The target is the ArnR1-like winged helix-turn-helix domain-containing protein of Clostridium homopropionicum.

Target sequence: MVTELFLNEIYNRISYLAYLYENRTSSINYDKNRISVFNFNLLIKKGYIEVYEDNENKLVTITEKGIEFILSHIEDFKKVS

Starting antibody Fv, numbered sequentially along each chain: VH: QVQLVQSGAEVKKPGSSVKVSCKASGGSISDLIISWVRQAPGQGLEWMGWIARFFDAANYAQKFQGRVIITADESSNTAYMELNSLKSEDTAVYYCAKGILWLLRPQNNPFSYALDIWGQGTMVTVSS VL: DIVLTQTPLSLPVSLGDQASISCRSSQSFQDKDVKSAVHWYLQKPGQSPKLLIYKVSDRLSGVPDRFSGSGSGTDFTLKISRVEAEDLGVYFCSQTRNFEYVTFGAGTKLELK

Folding the sequences together gives this model.
Amino acid sequence: MVTELFLNEIYNRISYLAYLYENRTSSINYDKNRISVFNFNLLIKKGYIEVYEDNENKLVTITEKGIEFILSHIEDFKKVS
Amino acid sequence: QVQLVQSGAEVKKPGSSVKVSCKASGGSISDLIISWVRQAPGQGLEWMGWIARFFDAANYAQKFQGRVIITADESSNTAYMELNSLKSEDTAVYYCAKGILWLLRPQNNPFSYALDIWGQGTMVTVSS
Amino acid sequence: DIVLTQTPLSLPVSLGDQASISCRSSQSFQDKDVKSAVHWYLQKPGQSPKLLIYKVSDRLSGVPDRFSGSGSGTDFTLKISRVEAEDLGVYFCSQTRNFEYVTFGAGTKLELK
Repeated sequence: MVTELFLNEIYNRISYLAYLYENRTSSINYDKNRISVFNFNLLIKKGYIEVYEDNENKLVTITEKGIEFILSHIEDFKKVS
Repeated sequence: QVQLVQSGAEVKKPGSSVKVSCKASGGSISDLIISWVRQAPGQGLEWMGWIARFFDAANYAQKFQGRVIITADESSNTAYMELNSLKSEDTAVYYCAKGILWLLRPQNNPFSYALDIWGQGTMVTVSS
Repeated sequence: DIVLTQTPLSLPVSLGDQASISCRSSQSFQDKDVKSAVHWYLQKPGQSPKLLIYKVSDRLSGVPDRFSGSGSGTDFTLKISRVEAEDLGVYFCSQTRNFEYVTFGAGTKLELK
């Protein structure tokens, strides 16, 4: 039971990072419906995403560390050398 | 490319502990999913557990729960596996290995992984 | 726990022979996500294991096309169309049905007659 909840949290975290990677050239507002506050703050703490505040907007960008994680570990995105 | 280099062979007495290191290069340990797998002489492969700093999590095979501690030190880019209360049956080569993930579409189990890069192995001998 | 049973445990061959190694799971891998969780490793004498095939049938980059994987449900097979000397060693099937744990088959030793 705890393991199932843990796996869902990991899936959401990775899926959100992949979403930001795919849209990395666009301005993305923080969306509470796409990721929990816990997972969002953890990605910031670990340095995988950054948040820029622009007046009334909370814009989210994947970092170089986040990009390297996606390219190194996620087969669908792995860069062929 | 990621490479994993392990510490040297060790000889231990029963009842003691061993801590094997696994240093990563070509990537940050904080981004890797590291499994530990052992192989007794002439025997097959036995998974011990994994650590993933990305998840702030470690998980252990039931057989080793309570005896194994898997950690990672980001400043030295090194993962560690510590096995306590050693017995002669723990004599084996110990491997660290990196996972590669498949992100699947949302379903019952949303991803899978395999061990694509392995360290060279560390022989641990437990004898009186 | 998922148990993987490999047959045969020892497979003597001549160079150039076809070889076929079976891996049977105690639990069925019936949907696509579960099917993607079976992999094959080769451990050459004195070396670390190396991933050959993942997700049942996908070859890792650099693995020769004489290696092929197939299967579904409970039955999975690794085939080598023409055995070469560098193919000798122990082959392990593995499952990673979820993140929780990994299991390996007991291994199949591919060796010269």

All structures and binding effects here are computed predictions, not experimental findings.

## Variant 1: VH F54T and P106A

VH F54, in CDR-H2, packs against target R13, I14, L17, L43, Y48 and F69, while VH P106, in CDR-H3, rests on target Y11. Adding F54T and P106A should make binding weaker than in the starting design, which remains the incumbent. No reliable pose emerges. Threonine is probably too small and polar for this largely hydrophobic site, though P106A may contribute.

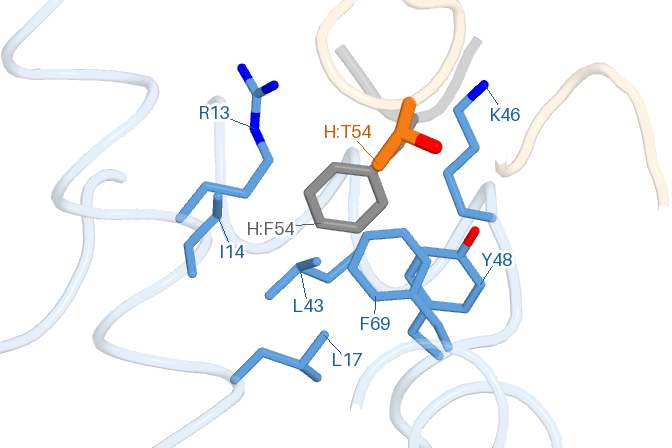
VH F54T beside target I14, L17, Y48 and F69, with the old side chain gray, the new one orange and target residues blue. Each close-up shows one of several predicted models, with close polar atoms joined by dashes; only those that persist from model to model count as bonds in the text.

## Variant 2: VH D56G and L101R

VH D56 forms a salt bridge with target K46. VH L101 packs on target I74 and makes backbone hydrogen bonds with H73 and E75. The pair is predicted to impair binding and is dropped. Its placement is uncertain, but glycine cannot form the salt bridge, and arginine brings charge to a hydrophobic contact.

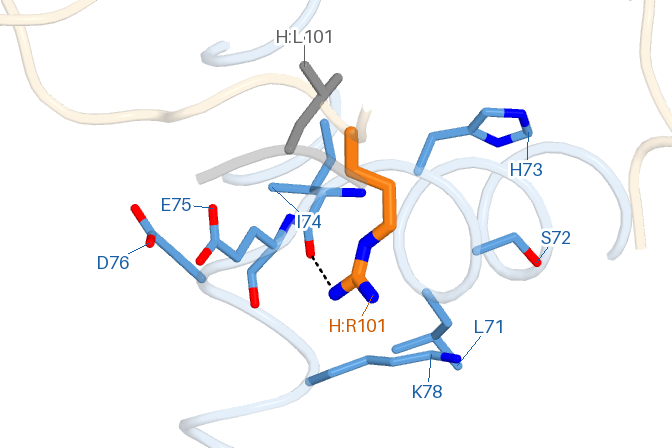
VH L101R beside target H73, I74 and E75.

## Variant 3: VH F111M and VL E100L

VH F111 packs on target I10 and Y11, whereas VL E100, in CDR-L3, has no steady contact. The predicted affinity roughly equals that of the incumbent, which stays. VH M111 keeps both contacts and adds target I14, and VL L100 reaches target V2 and L7. VH P110 leaves target Y11, however, so gains and losses may cancel.

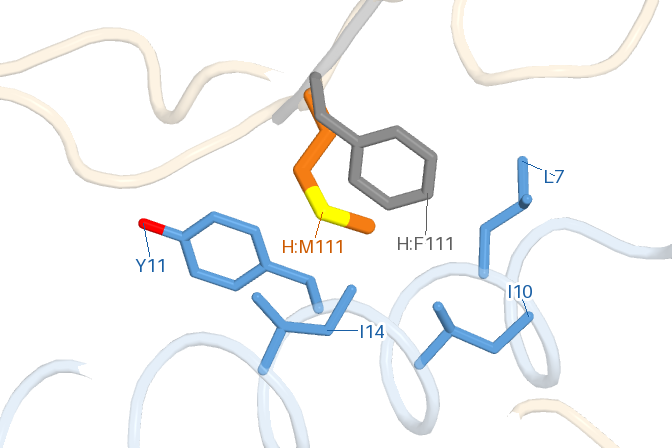
VH F111M among target L7, I10, Y11 and I14.

## Variant 4: VH I100V and L104T

VH I100 packs on target K78, and the backbone of VH L104 hydrogen-bonds to target Y11. Adding I100V and L104T should leave binding about the same, so neither is kept. The shorter V100 only grazes target K78, and T104 lies against target D76. The backbone of VH Q107 now bonds to Y11, suggesting that the loop compensates by shifting.

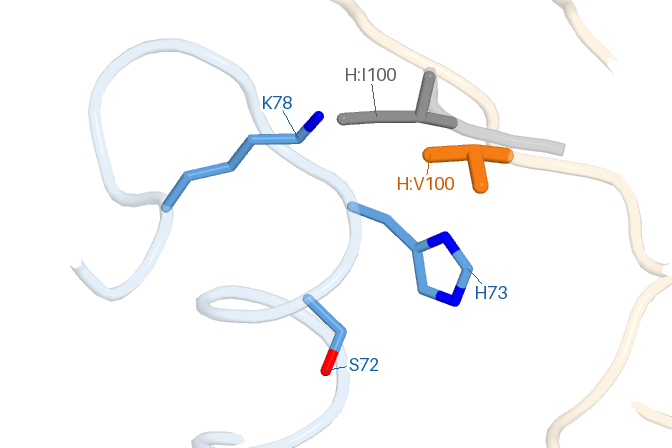
VH I100V near target S72, H73 and K78.

## Variant 5: VH I100L and L103M

VH I100 again starts against target K78, and VH L103 against target Y11, I14 and I74. These mutations improve predicted binding, and the variant becomes the incumbent. L100 adds target E75 to its packing, while M103 trades I74 for target S15. Both remain hydrophobic, so a better fit of shape is plausible, though neither is tested alone.

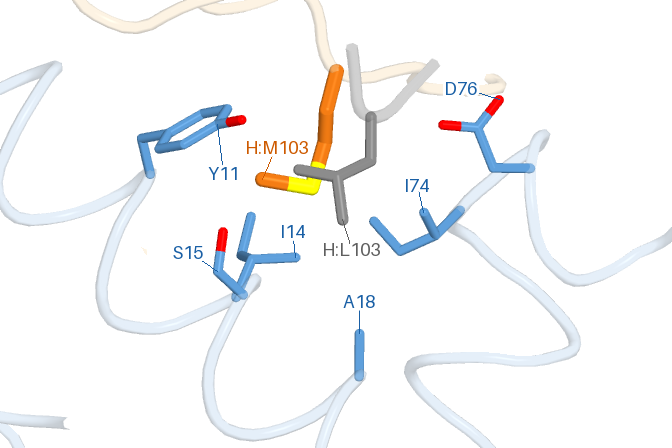
VH L103M among target Y11, I14, S15 and I74.

## Variant 6: VH A52F, A58T and N109P

VH A52 and A58, in CDR-H2, and N109, in CDR-H3, make no steady target contact. The predicted affinity of this variant trails the incumbent's, and it is discarded. F52 reaches target F69, while T58 and P109 remain unengaged. VH R53 now lies near target K46, so repulsion between positive charges may outweigh the new packing.

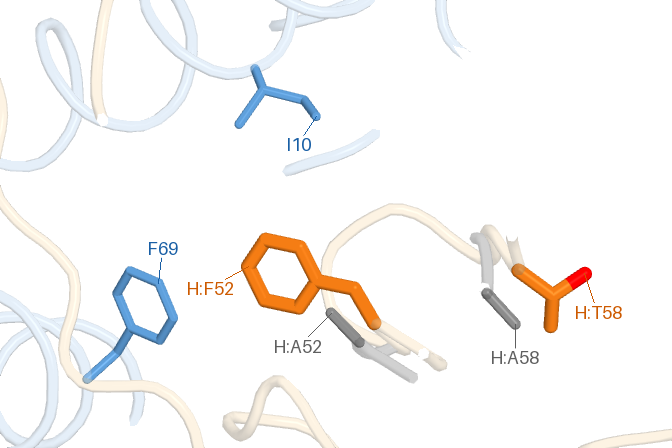
VH A52F and A58T with target I10 and F69.

## Variant 7: VH G26N and L101A

VH G26, in CDR-H1, only brushes target E68, and VH L101 holds the target's H73 to E75 segment. Adding G26N and L101A should make binding much weaker, and the incumbent stands. The complex cannot be modelled confidently. Alanine can still form backbone hydrogen bonds, so lost packing on target I74 is a likelier cause, along with any strain from replacing glycine.

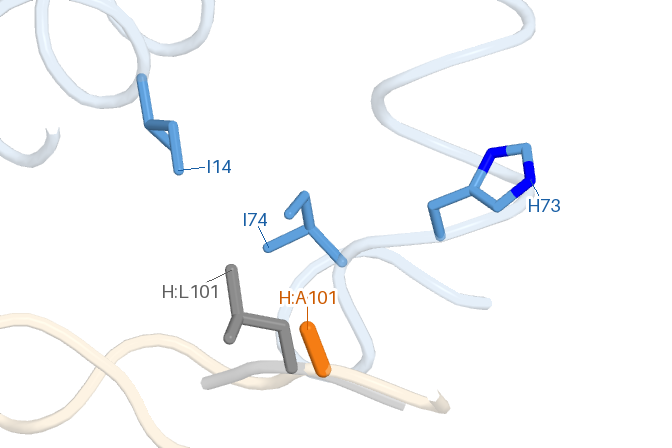
VH L101A with target I14, H73 and I74.

## Variant 8: VH F111Y and VL R97T

In the incumbent, VH F111 packs on target I10, Y11 and I14, while VL R97 has no lasting contact. This combination impairs predicted binding and is set aside. No dependable structure shows why. Tyrosine adds a hydroxyl that may need a polar partner, and R97T could alter CDR-L3 indirectly.

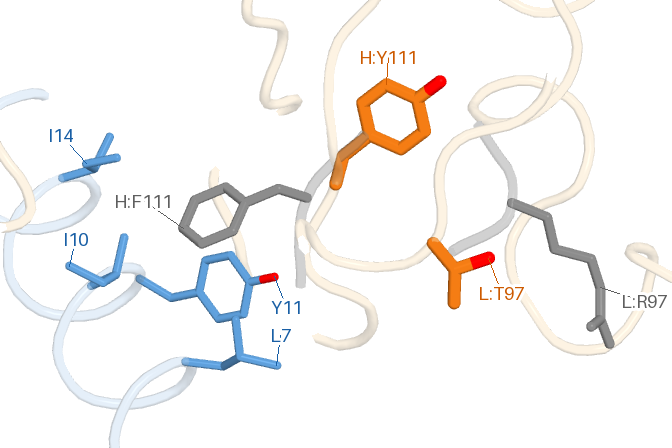
VH F111Y and VL R97T with target L7, I10, Y11 and I14.

## Variant 9: VH F55N and F111Y

VH F55, in CDR-H2, packs on target I10, which VH F111 also touches along with Y11 and I14. The modelled affinity falls far below the incumbent's, and both mutations are rejected. The pose is unresolved, but making both side chains more polar plausibly weakens their grip on this hydrophobic helix face.

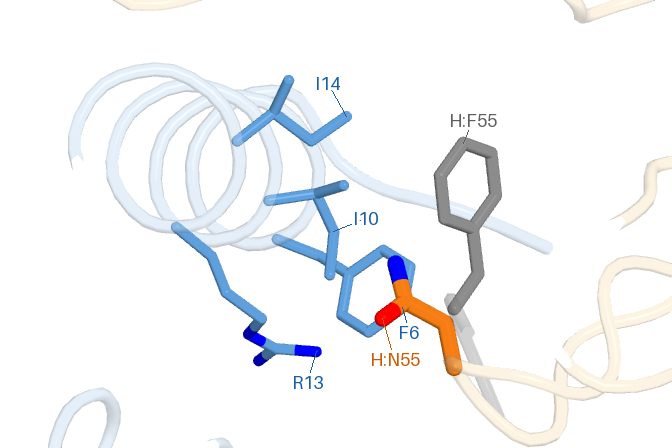
VH F55N, laid onto the earlier design's pose, with target F6, I10, R13 and I14.

## Variant 10: VH L32I and F111Y

VH L32, in CDR-H1, makes only glancing contact with target H73, and VH F111 lies on target I10, Y11 and I14. Adding L32I and F111Y should weaken binding, so the incumbent is unchanged. Again the placement is unreliable. F111Y has now appeared in several losing variants, but never alone.

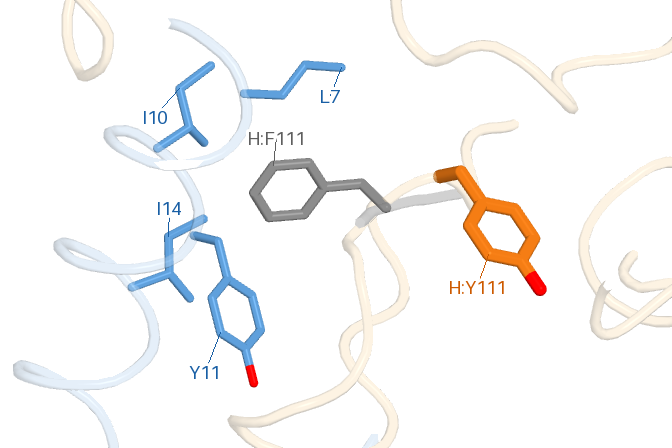
VH F111Y beside target L7, I10, Y11 and I14.

## Variant 11: VH F111Y with VL N98E and E100R

VH F111 has the same contacts as before. VL N98 has no steady partner, and VL E100 packs on target V2. Together the mutations improve predicted binding, giving a new incumbent.

VH Y111 packs on target Y11 and hydrogen-bonds to target S15. VL E98 hydrogen-bonds to Y11, although it sits near the like-charged target E4. VL R100 keeps the V2 packing, bonds to its backbone and forms a salt bridge with E4. The charge reversal probably suits this acidic neighbor, and the VL changes may accommodate a tyrosine that fared poorly in other combinations.

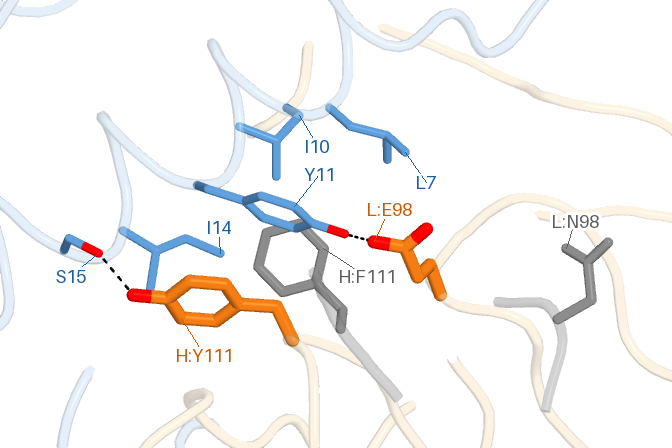
VH F111Y and VL N98E with target L7, I10, Y11, I14 and S15.

## Variant 12: VH A52F and P110S

Neither VH A52 nor VH P110 steadily touches the target in the incumbent. The expected affinity trails the incumbent's, so neither mutation is retained. F52 again meets target F69 and S110 meets target Y11, but VH M103 loses target I74 and VL F99 loses target L7. The new ring or a looser CDR-H3 may displace existing packing.

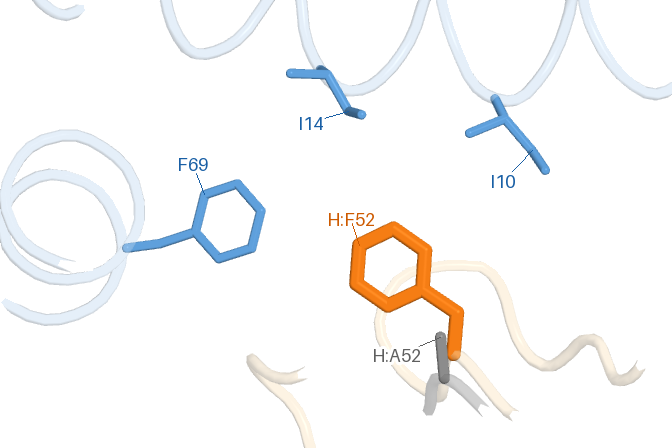
VH A52F near target I10, I14 and F69.

## Variant 13: VH F55N and A58T

VH F55 now covers target F6, I10 and I14, while VH A58 has no steady contact. Adding F55N and A58T should make binding far weaker, and the variant is dropped. No convincing pose is found. Loss of the aromatic ring is the likelier cause, since F55N accompanies another large predicted decline.

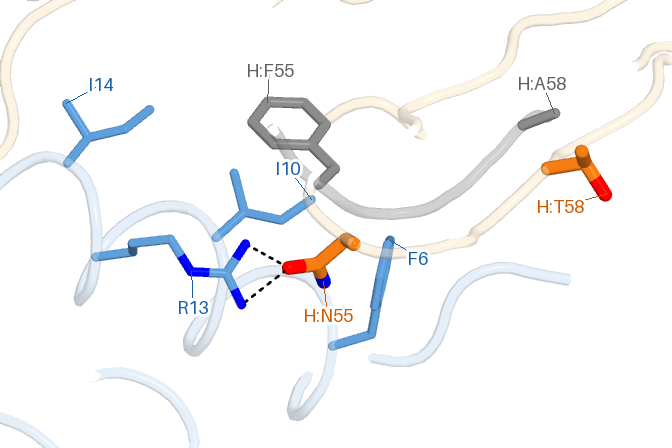
VH F55N and A58T with target F6, I10, R13 and I14.

## Variant 14: VH F55N, N109P and P110S

VH F55 packs as before, and VH N109 and P110 lack steady contacts. This set greatly impairs predicted binding and is not kept. N55 touches target I10 and R13 and hydrogen-bonds to R13, but gives up F6 and I14. P109 and S110 reach target S15 and Y11, respectively. These additions apparently cannot replace the lost hydrophobic packing.

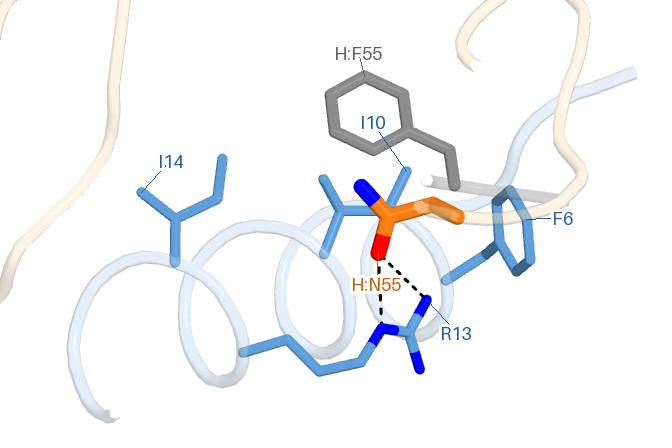
VH F55N among target F6, I10, R13 and I14.

## Variant 15: VH F55W and VL R100Y

VH F55 lies on target F6, I10 and I14, and VL R100 engages target V2 and E4. The computed affinity trails far behind the incumbent's, and the pair is discarded. The binding mode is uncertain. Tryptophan may be too bulky for the site, and tyrosine cannot keep the E4 salt bridge.

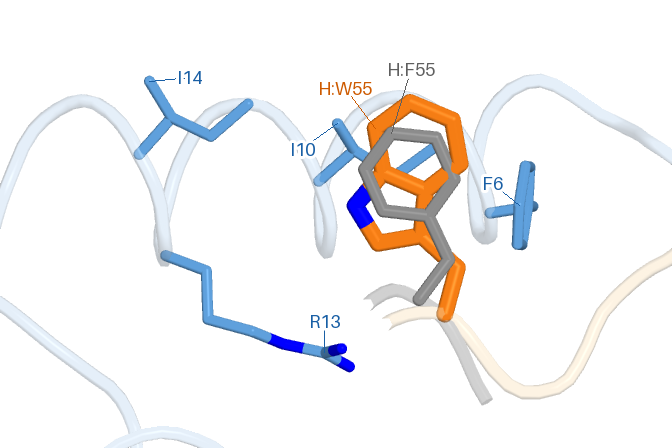
VH F55W beside target F6, I10, R13 and I14.

## Variant 16: VH L32I and W102F

VH L32 packs on target H73, while VH W102 only skims target E75 and D76. Adding L32I and W102F should make binding tighter, and this variant becomes the incumbent. Both new residues keep their predecessors' contacts. Elsewhere, VL E98 and R100 gain packing on target L7, while VH Y111 loses its bond to target S15. The contacts do not clearly explain the improvement.

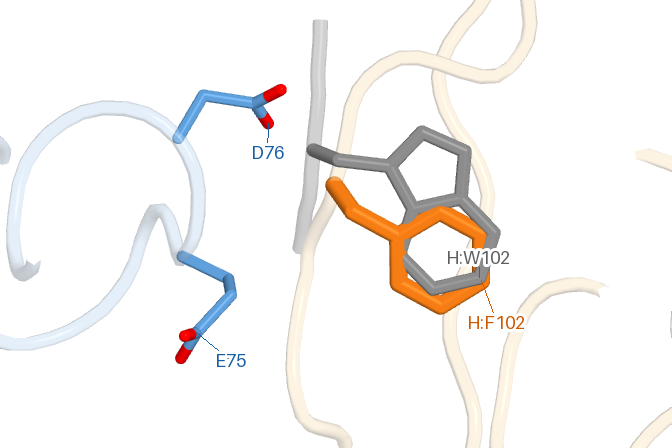
VH W102F near target E75 and D76.

## Variant 17: VH S30L and F54M

VH S30 lies at the edge of target Y48. VH F54 fills the site formed by target R13, I14, L17, L43, Y48 and F69, and makes a backbone hydrogen bond with R13. The mutations severely impair predicted binding, so the incumbent holds. L30 still hardly touches Y48, and M54 retains only F69. Hydrophobicity alone seems insufficient here without the broad ring.

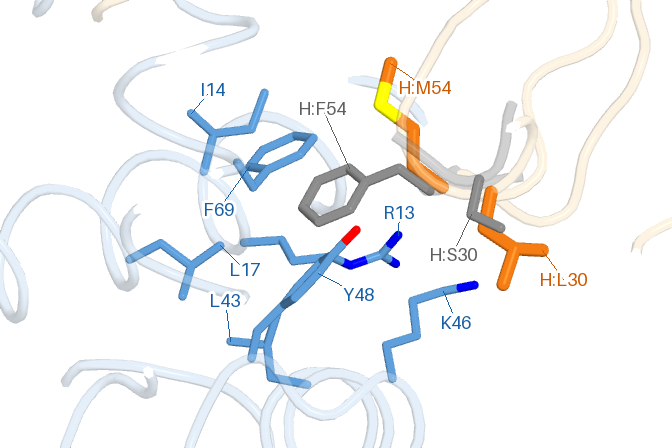
VH F54M and S30L with target R13, I14, L17, L43, Y48 and F69.

## What the predictions favor

The best design is variant 16, carrying VH L32I, I100L, W102F, L103M and F111Y with VL N98E and E100R. Its predicted binding is far better than the start's, and its interface is modelled with moderate confidence.

Final sequence: VH: QVQLVQSGAEVKKPGSSVKVSCKASGGSISDIIISWVRQAPGQGLEWMGWIARFFDAANYAQKFQGRVIITADESSNTAYMELNSLKSEDTAVYYCAKGLLFMLRPQNNPYSYALDIWGQGTMVTVSS VL: DIVLTQTPLSLPVSLGDQASISCRSSQSFQDKDVKSAVHWYLQKPGQSPKLLIYKVSDRLSGVPDRFSGSGSGTDFTLKISRVEAEDLGVYFCSQTREFRYVTFGAGTKLELK

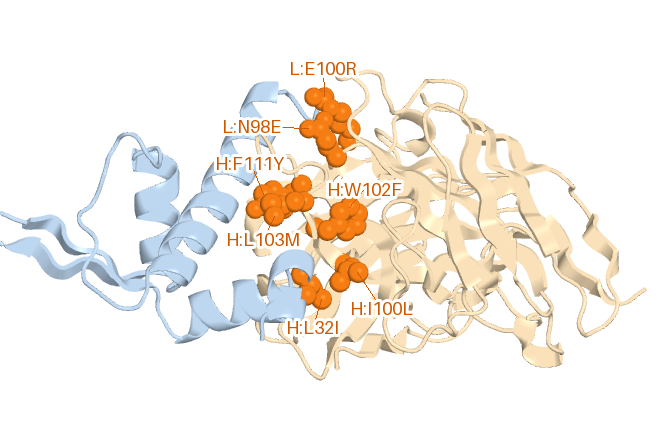
The final complex, with the target pale blue, the binder pale orange and side chains that differ from the start as orange spheres.

The predictions favor phenylalanine at VH 54, in the site around target I14, L17, L43, Y48 and F69, and at VH 55, against target F6 and I10. They favor leucine at VH 101, packing on target I74 while its backbone pairs with H73 and E75. Target Y11 takes aromatic packing from VH Y111 and VL F99, although tyrosine at 111 succeeds only alongside VL E98 and R100. Around this core, complementary charges appear useful: VH D56 for target K46, and VL R100 for target E4.

The changes to avoid, judging from mutations tested only in combination, are smaller or polar residues at VH 54, 55 and 101, tryptophan at VH 55 and phenylalanine at VH 52. The models are more receptive to conservative hydrophobic changes at VH 100, 102 and 103, with the core left intact.